# Designing a minibinder against aminodeoxychorismate/anthranilate synthase component II

The target is aminodeoxychorismate/anthranilate synthase component II from Saprospiraceae.

Target sequence: MHQRVLIIDHQDSFTYNLVQLLEECGAQVRVIQDKLDQFEVCKDYTKILFSPGPGLPQDYTLMPLILKHFEHNKQILGVCLGHQAIGSYYGAELYNLKQVQHGQRTVIKVLDRDNQSLYQGLEQPFSGGLYHSWALTLDDSVKDLMITCLSNEGVIMGIKHKKYAVEGIQFHPESYNTPGGKKIIQNWLKI

Starting binder sequence: QSYKMSDAQAKKFIRKFIKEIFENGGKFSPDEAKELFEEMMELFPDNEEAQKIIKKAMKEFFKRR

In silico complex, binder last:
Amino acid sequence: MHQRVLIIDHQDSFTYNLVQLLEECGAQVRVIQDKLDQFEVCKDYTKILFSPGPGLPQDYTLMPLILKHFEHNKQILGVCLGHQAIGSYYGAELYNLKQVQHGQRTVIKVLDRDNQSLYQGLEQPFSGGLYHSWALTLDDSVKDLMITCLSNEGVIMGIKHKKYAVEGIQFHPESYNTPGGKKIIQNWLKI
Amino acid sequence: QSYKMSDAQAKKFIRKFIKEIFENGGKFSPDEAKELFEEMMELFPDNEEAQKIIKKAMKEFFKRR
Repeated sequence: MHQRVLIIDHQDSFTYNLVQLLEECGAQVRVIQDKLDQFEVCKDYTKILFSPGPGLPQDYTLMPLILKHFEHNKQILGVCLGHQAIGSYYGAELYNLKQVQHGQRTVIKVLDRDNQSLYQGLEQPFSGGLYHSWALTLDDSVKDLMITCLSNEGVIMGIKHKKYAVEGIQFHPESYNTPGGKKIIQNWLKI
Repeated sequence: QSYKMSDAQAKKFIRKFIKEIFENGGKFSPDEAKELFEEMMELFPDNEEAQKIIKKAMKEFFKRR
């Protein structure tokens, strides 16, 4: 099956690795910059991926528009920065980590055991590569998201919308430090 | 549900959004530009300062047309 995926690029050094991973999984990939004048391109895709990138979600303009317009009828996955943008859009807060993660490998415990989850068929727990200094926290006011996985330290590593096909992962599936990353992308592409 | 950020972060986001509309205004029809300003206001429905900044920018944008 030839899946068409649109990547919203945040000038990230990992974007080419992510493209390669998606292509290895059989996807046809197009990359656009996170700019408002690219919004019309998004209409032609049913699968959209928000890339990692430097800074914070508020440094970029396109992601909240994509979420606002397409949350109900497109499949959206956010990685690292993109995960944080999805969380923030639905009301989650970002906090700065005391210890910046730059290439660390961590153990991730799965909470979402749905048979259509991103984590289907992975060893439990699994390893993930971390390259971030910010993380999400969900308080009781955030009603539309659930946590899908956590690090051993309790840092949120995955979220999903309770109703829409919108998910985020804080770790990098394209990283050498995430051996199960291909399986995660295969699972995302199937649904 | 509000896009979660501090007041300072919201100002920065809104100014970047406005800058993109003004710098690329020729790529947007008048109706598209109006929609973008309205979309931005809906992202910050309870932020009075954001609403003021966006409304001022919208008036300035269409004054030039």

All structures and binding outcomes described here are computed predictions, not measurements.

## The first helix and the N-terminal loop

The first mutant changes phenylalanine 17 to valine in the binder's first helix, and predicted binding is reduced. Phe17 rests against the target's Leu36, Thr61 and Leu65. Valine keeps Leu36 and Thr61 but falls short of Leu65, which suggests that this largely nonpolar patch needs a longer side chain. The starting sequence remains the best design so far.

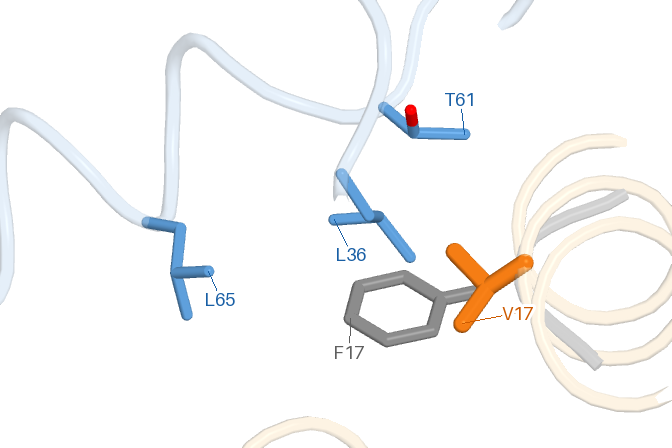
Phenylalanine 17 (gray) to valine (orange), with the target's Leu36, Thr61 and Leu65 (blue). Here and below, any dashes link polar atoms that lie close in one sampled model; only those that persist from model to model count as bonds in the text.

Changing glutamine 1 to phenylalanine, at the tip of the binder's N-terminal loop, leaves predicted binding essentially unchanged. A hydrogen bond to the backbone of target Tyr90 gives way to contact with target Tyr89. Neither seems to offer an advantage, and glutamine stays.

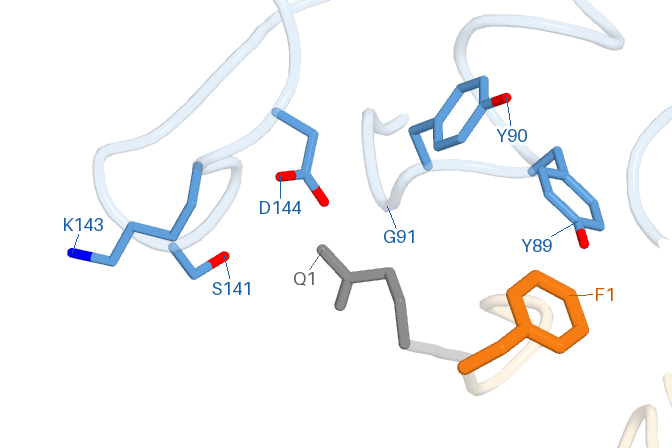
Glutamine 1 to phenylalanine, with target residues including Tyr89, Tyr90 and Gly91.

The mutant taking glutamate 20 to leucine, in the first helix, ranks far worse. Glu20 lies against the target's Leu36 and Thr61, hydrogen bonding to the backbone of the former and to the latter. Leucine's side chain cannot form such bonds, and the mutant has no reliably predicted binding position. The glutamate probably serves as a polar anchor and is retained.

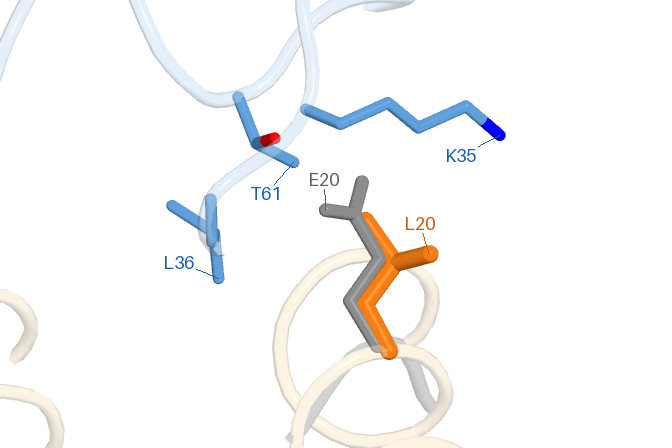
Glutamate 20 to leucine, overlaid on the earlier complex, with target Lys35, Leu36 and Thr61.

With tyrosine 3 to tryptophan in the N-terminal loop, the binder ranks about the same. Tyr3 touches the target's Pro64, Ser88 and Tyr89. Tryptophan keeps Pro64 and Tyr89, while neighboring binder Lys4 shifts toward target Asp139 and Ser141. Another large aromatic ring is apparently tolerated, but it is not adopted.

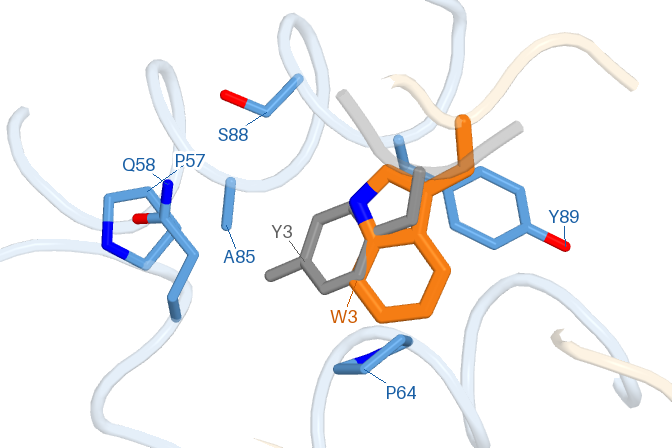
Tyrosine 3 to tryptophan, with target residues including Pro64, Ser88 and Tyr89.

## Across the helices and the chain terminus

Substituting glutamate 35 to leucine in the binder's second helix improves predicted binding. Glu35 only grazes target His69, whereas leucine settles against it. Nearby, binder Leu36 gains contact with target Phe39, and binder Met40 with target Leu65. A nonpolar residue may let this helix sit more closely against the target. This mutant becomes the best design so far.

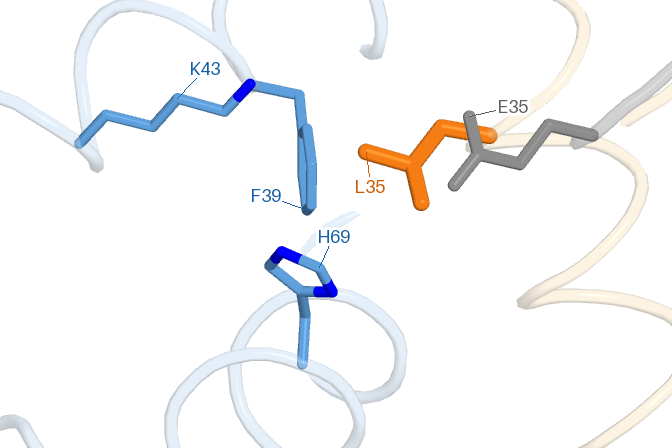
Glutamate 35 to leucine, with the target's Phe39, Lys43 and His69.

On this background, glutamine 9 to tyrosine in the first helix makes no appreciable difference to predicted binding. Gln9 now just brushes target Gln58, while tyrosine reaches the target's Pro57, Gln58 and Ser88. However, binder Tyr3 loses target Pro64 and Ser88, so the gain may be offset. Gln9 is kept.

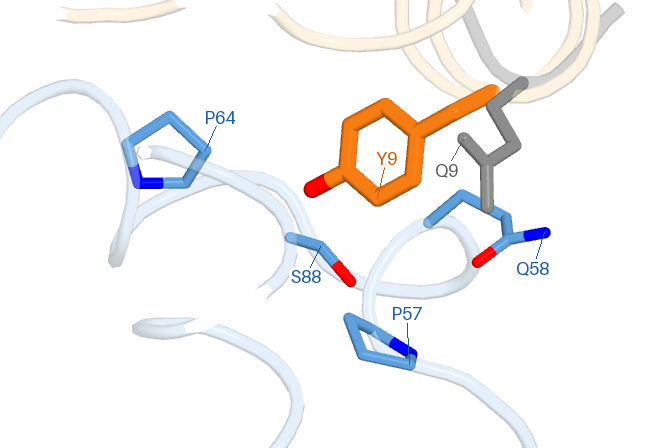
Glutamine 9 to tyrosine, with the earlier binder overlaid on the new complex and target Pro57, Gln58, Pro64 and Ser88 shown.

Predicted binding is also unchanged by glutamine 1 to leucine. In the best design so far, Gln1 hydrogen bonds to target Glu71; leucine finds no lasting partner. As with phenylalanine, this suggests that the terminal side chain contributes little, and the substitution is set aside.

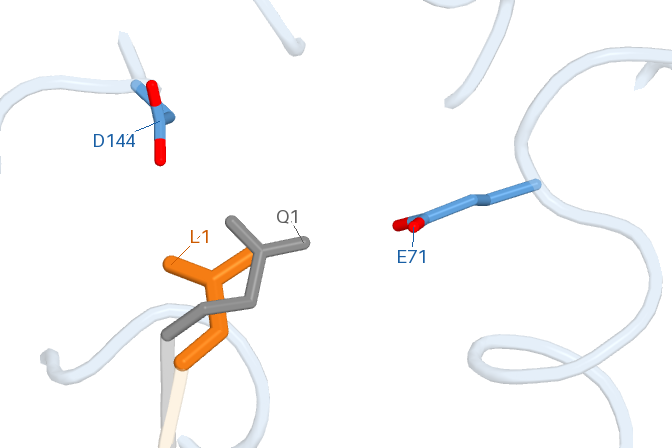
Glutamine 1 to leucine, with target Glu71 and Asp144.

The mutant with phenylalanine 13 to leucine, in the first helix, is predicted to bind worse. Phe13 spans the target's Gln58, Thr61 and Pro64. Leucine is still hydrophobic but no longer meets Pro64, so the size of the ring probably matters. Phenylalanine stays.

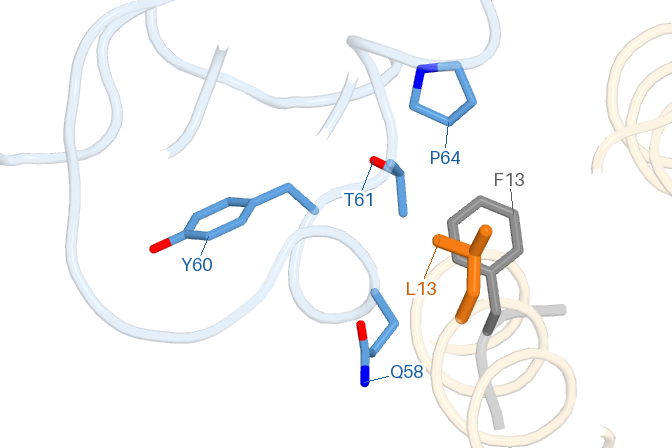
Phenylalanine 13 to leucine, with target Gln58, Tyr60, Thr61 and Pro64.

Changing lysine 27 to alanine at the end of the first helix leaves the ranking about level. Lys27 forms a salt bridge with target Asp37, which alanine hardly reaches. The charge pair appears dispensable, perhaps because water competes for both partners. With nothing gained, lysine remains.

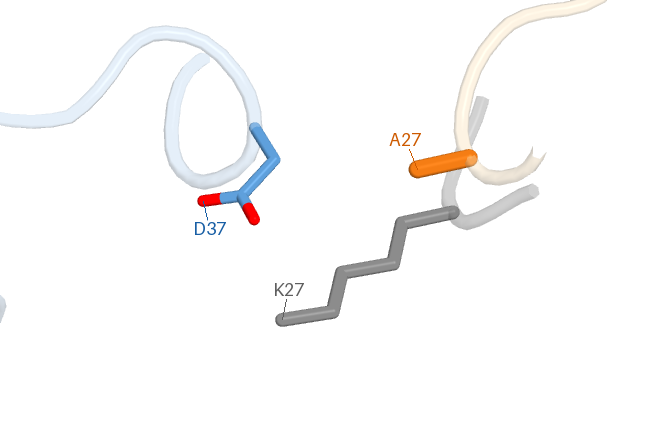
Lysine 27 to alanine, with target Asp37.

For leucine 43 to threonine in the second helix, predicted binding is greatly reduced. Binder Leu43 nestles against the target's Pro64, Lys68 and Tyr89. With threonine, no dependable arrangement of the complex emerges. A shorter, more polar side chain presumably cannot fill this site, and leucine is retained.

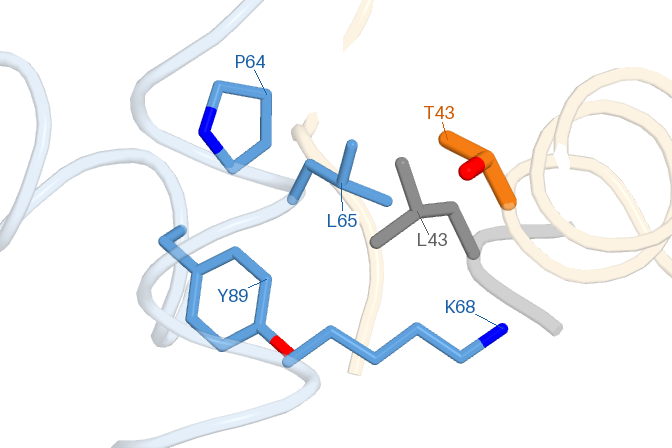
Leucine 43 to threonine, with target Pro64, Leu65, Lys68 and Tyr89.

## Around the target's Pro64 and Leu65

The tyrosine 3 to valine mutant ranks far worse. Valine keeps target Tyr89 but loses target Pro64 and Ser88. Tryptophan also gave up Ser88 without a penalty, so the likelier requirement is a side chain large enough to reach Pro64 as well as Tyr89. Tyr3 stays.

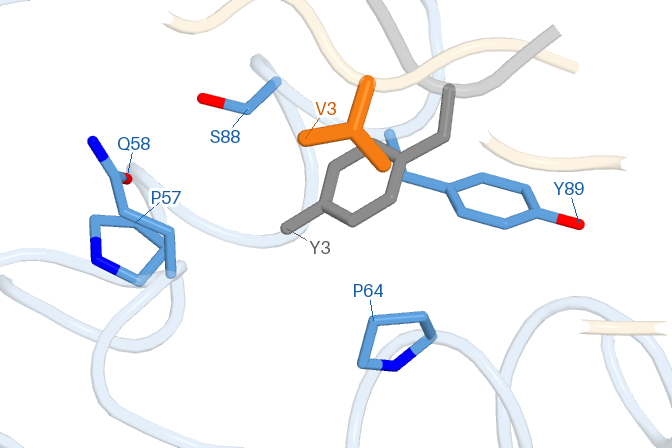
Tyrosine 3 to valine, with target residues including Pro64, Ser88 and Tyr89.

Changing leucine 36 to valine in the binder's second helix reduces predicted binding. The leucine leans on target Phe39. Valine loses that contact and only skims the target's Leu36 and Leu65. The shorter side chain probably leaves this hydrophobic patch underfilled, so it is not carried forward.

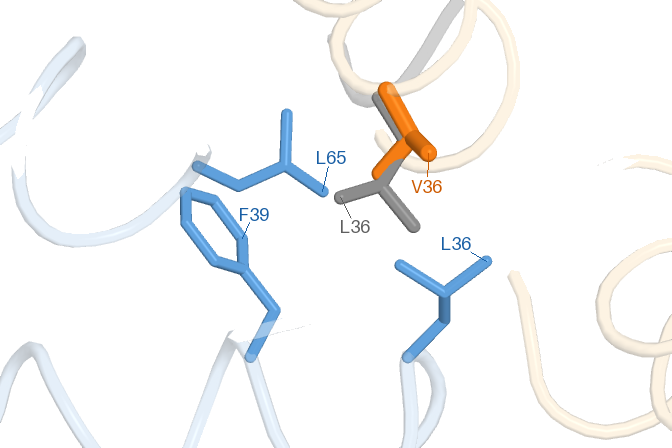
Binder leucine 36 to valine, with the target's Leu36, Phe39 and Leu65.

With phenylalanine 13 to histidine, the binder is predicted to bind much worse. Where Phe13 covers target Gln58, Thr61 and Pro64, the histidine mutant cannot be placed on the target with any certainty. Histidine is aromatic but smaller and more polar. Together with the leucine result, this suggests that the site needs both bulk and hydrophobicity, and Phe13 is kept.

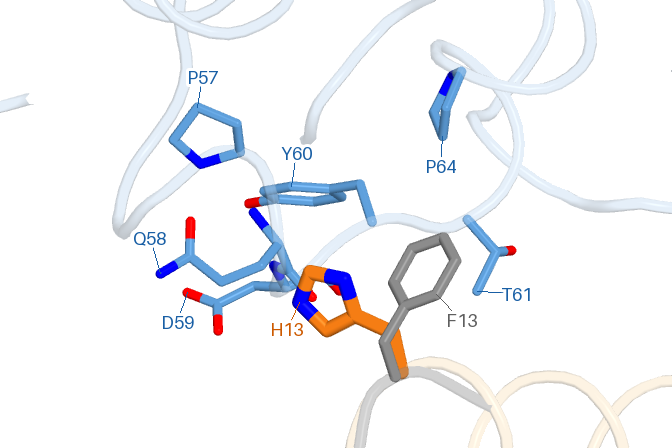
Phenylalanine 13 to histidine, overlaid on the earlier complex, with target residues including Gln58, Thr61 and Pro64.

## The N-terminal loop

The lysine 4 to asparagine mutant ranks better. Lys4 touches target Gly91 and forms a salt bridge with target Glu93. Asparagine gives up the bridge but hydrogen bonds to the target backbone at Gly91 and Ala92, while its own backbone bonds to that of target Ser88. A short amide seems to suit these exposed backbone groups better than a long, flexible lysine. Asn4 joins Leu35 in the best design so far.

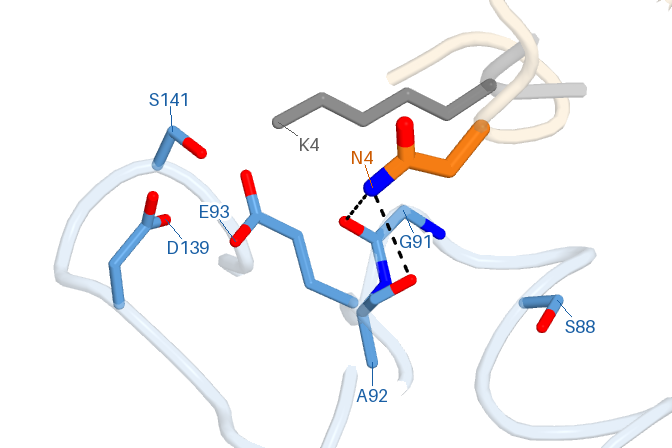
Lysine 4 to asparagine, with target residues including Ser88, Gly91, Ala92 and Glu93.

Next door, methionine 5 to leucine improves predicted binding further. Both side chains lie against target Gln58. Binder Gln1 gains a hydrogen bond to the backbone of target Tyr89, but Asn4 loses its bonds to target Ser88 and Ala92, so the contacts do not clearly explain the improvement. Leu5 is carried forward.

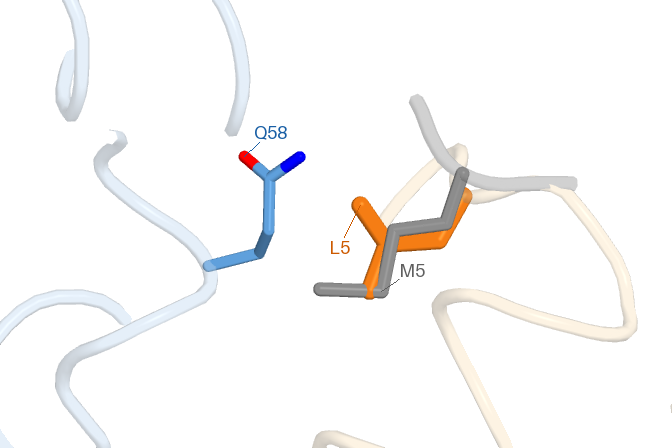
Methionine 5 to leucine, with target Gln58.

## Charged positions on the helices

Substituting lysine 16 to methionine in the first helix sharply reduces predicted binding. Lys16 lies along target Asp59 and Thr61; methionine keeps both and adds target Tyr60, so the local contacts do not account for the drop. One possibility is that a positive charge is valuable near the acidic Asp59, even without a direct salt bridge. Lysine stays.

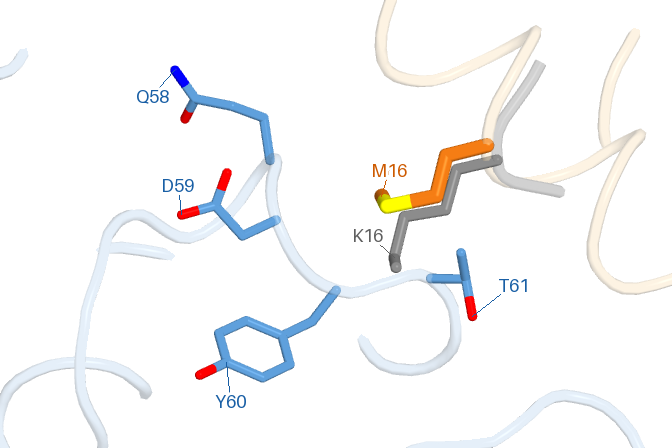
Lysine 16 to methionine, with target Gln58, Asp59, Tyr60 and Thr61.

The mutant with glutamate 39 to leucine, in the second helix, is predicted to bind better. At this stage, binder Glu39 touches and hydrogen bonds to target His69. Leucine gives up the bond but fits among the target's Phe39, Leu65, Lys68 and His69. Covering these rings and aliphatic chains is probably worth more than the polar interaction. The substitution is kept.

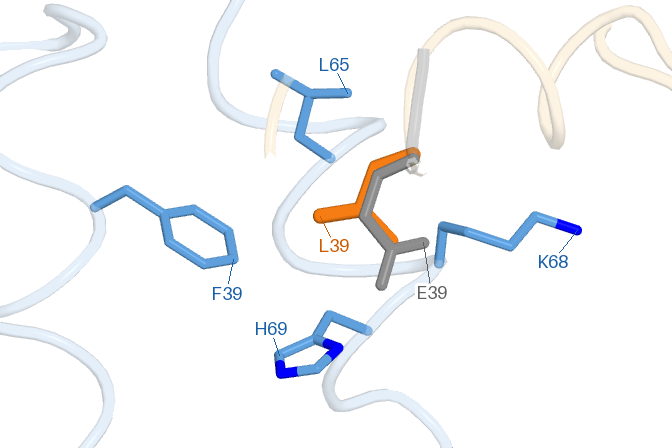
Glutamate 39 to leucine, with the target's Phe39, Leu65, Lys68 and His69.

## What this target wants from a binder

The best design overall combines lysine 4 to asparagine, methionine 5 to leucine, glutamate 35 to leucine and glutamate 39 to leucine. It ranks far better than the starting binder, and its interface is predicted with confidence.

Final binder sequence: QSYNLSDAQAKKFIRKFIKEIFENGGKFSPDEAKLLFELMMELFPDNEEAQKIIKKAMKEFFKRR

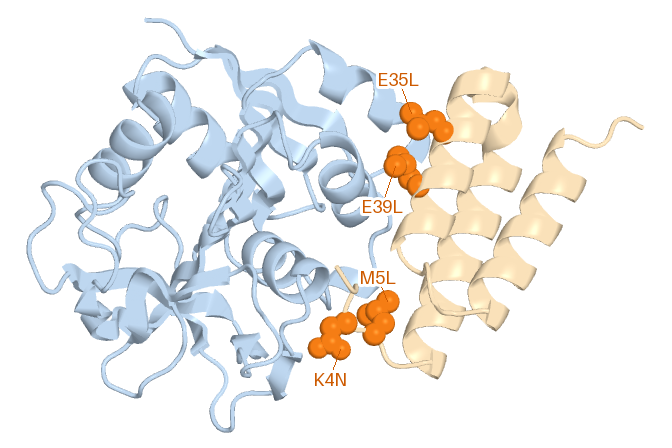
The whole final complex, with the target in pale blue, the binder in pale orange and the substituted side chains as orange spheres.

The predictions favor broad hydrophobic coverage of the target's Leu36, Phe39, Pro64, Leu65, His69 and Tyr89. The binder supplies it with a large aromatic residue at position 3, phenylalanines at 13 and 17, and leucines at 35, 36, 39 and 43. Shortening the side chain at 3, 13, 17, 36 or 43 reduces predicted binding, and the smaller, polar replacements at 13 and 43 are especially costly.

The predictions also favor particular polar residues: binder Glu20 bonding to target Thr61 and the backbone of target Leu36, binder Lys16 beside target Asp59, and binder Asn4 against the target backbone around Gly91. Leucine is preferred to methionine at binder position 5, for unclear reasons, while positions 1, 9 and 27 tolerate the substitutions tried.

Hydrophobic substitution is therefore not favored everywhere. In these predictions it helps where the second helix faces target Phe39 and His69, and is best avoided at binder positions 16 and 20, which face the polar surface around target Asp59 and Thr61.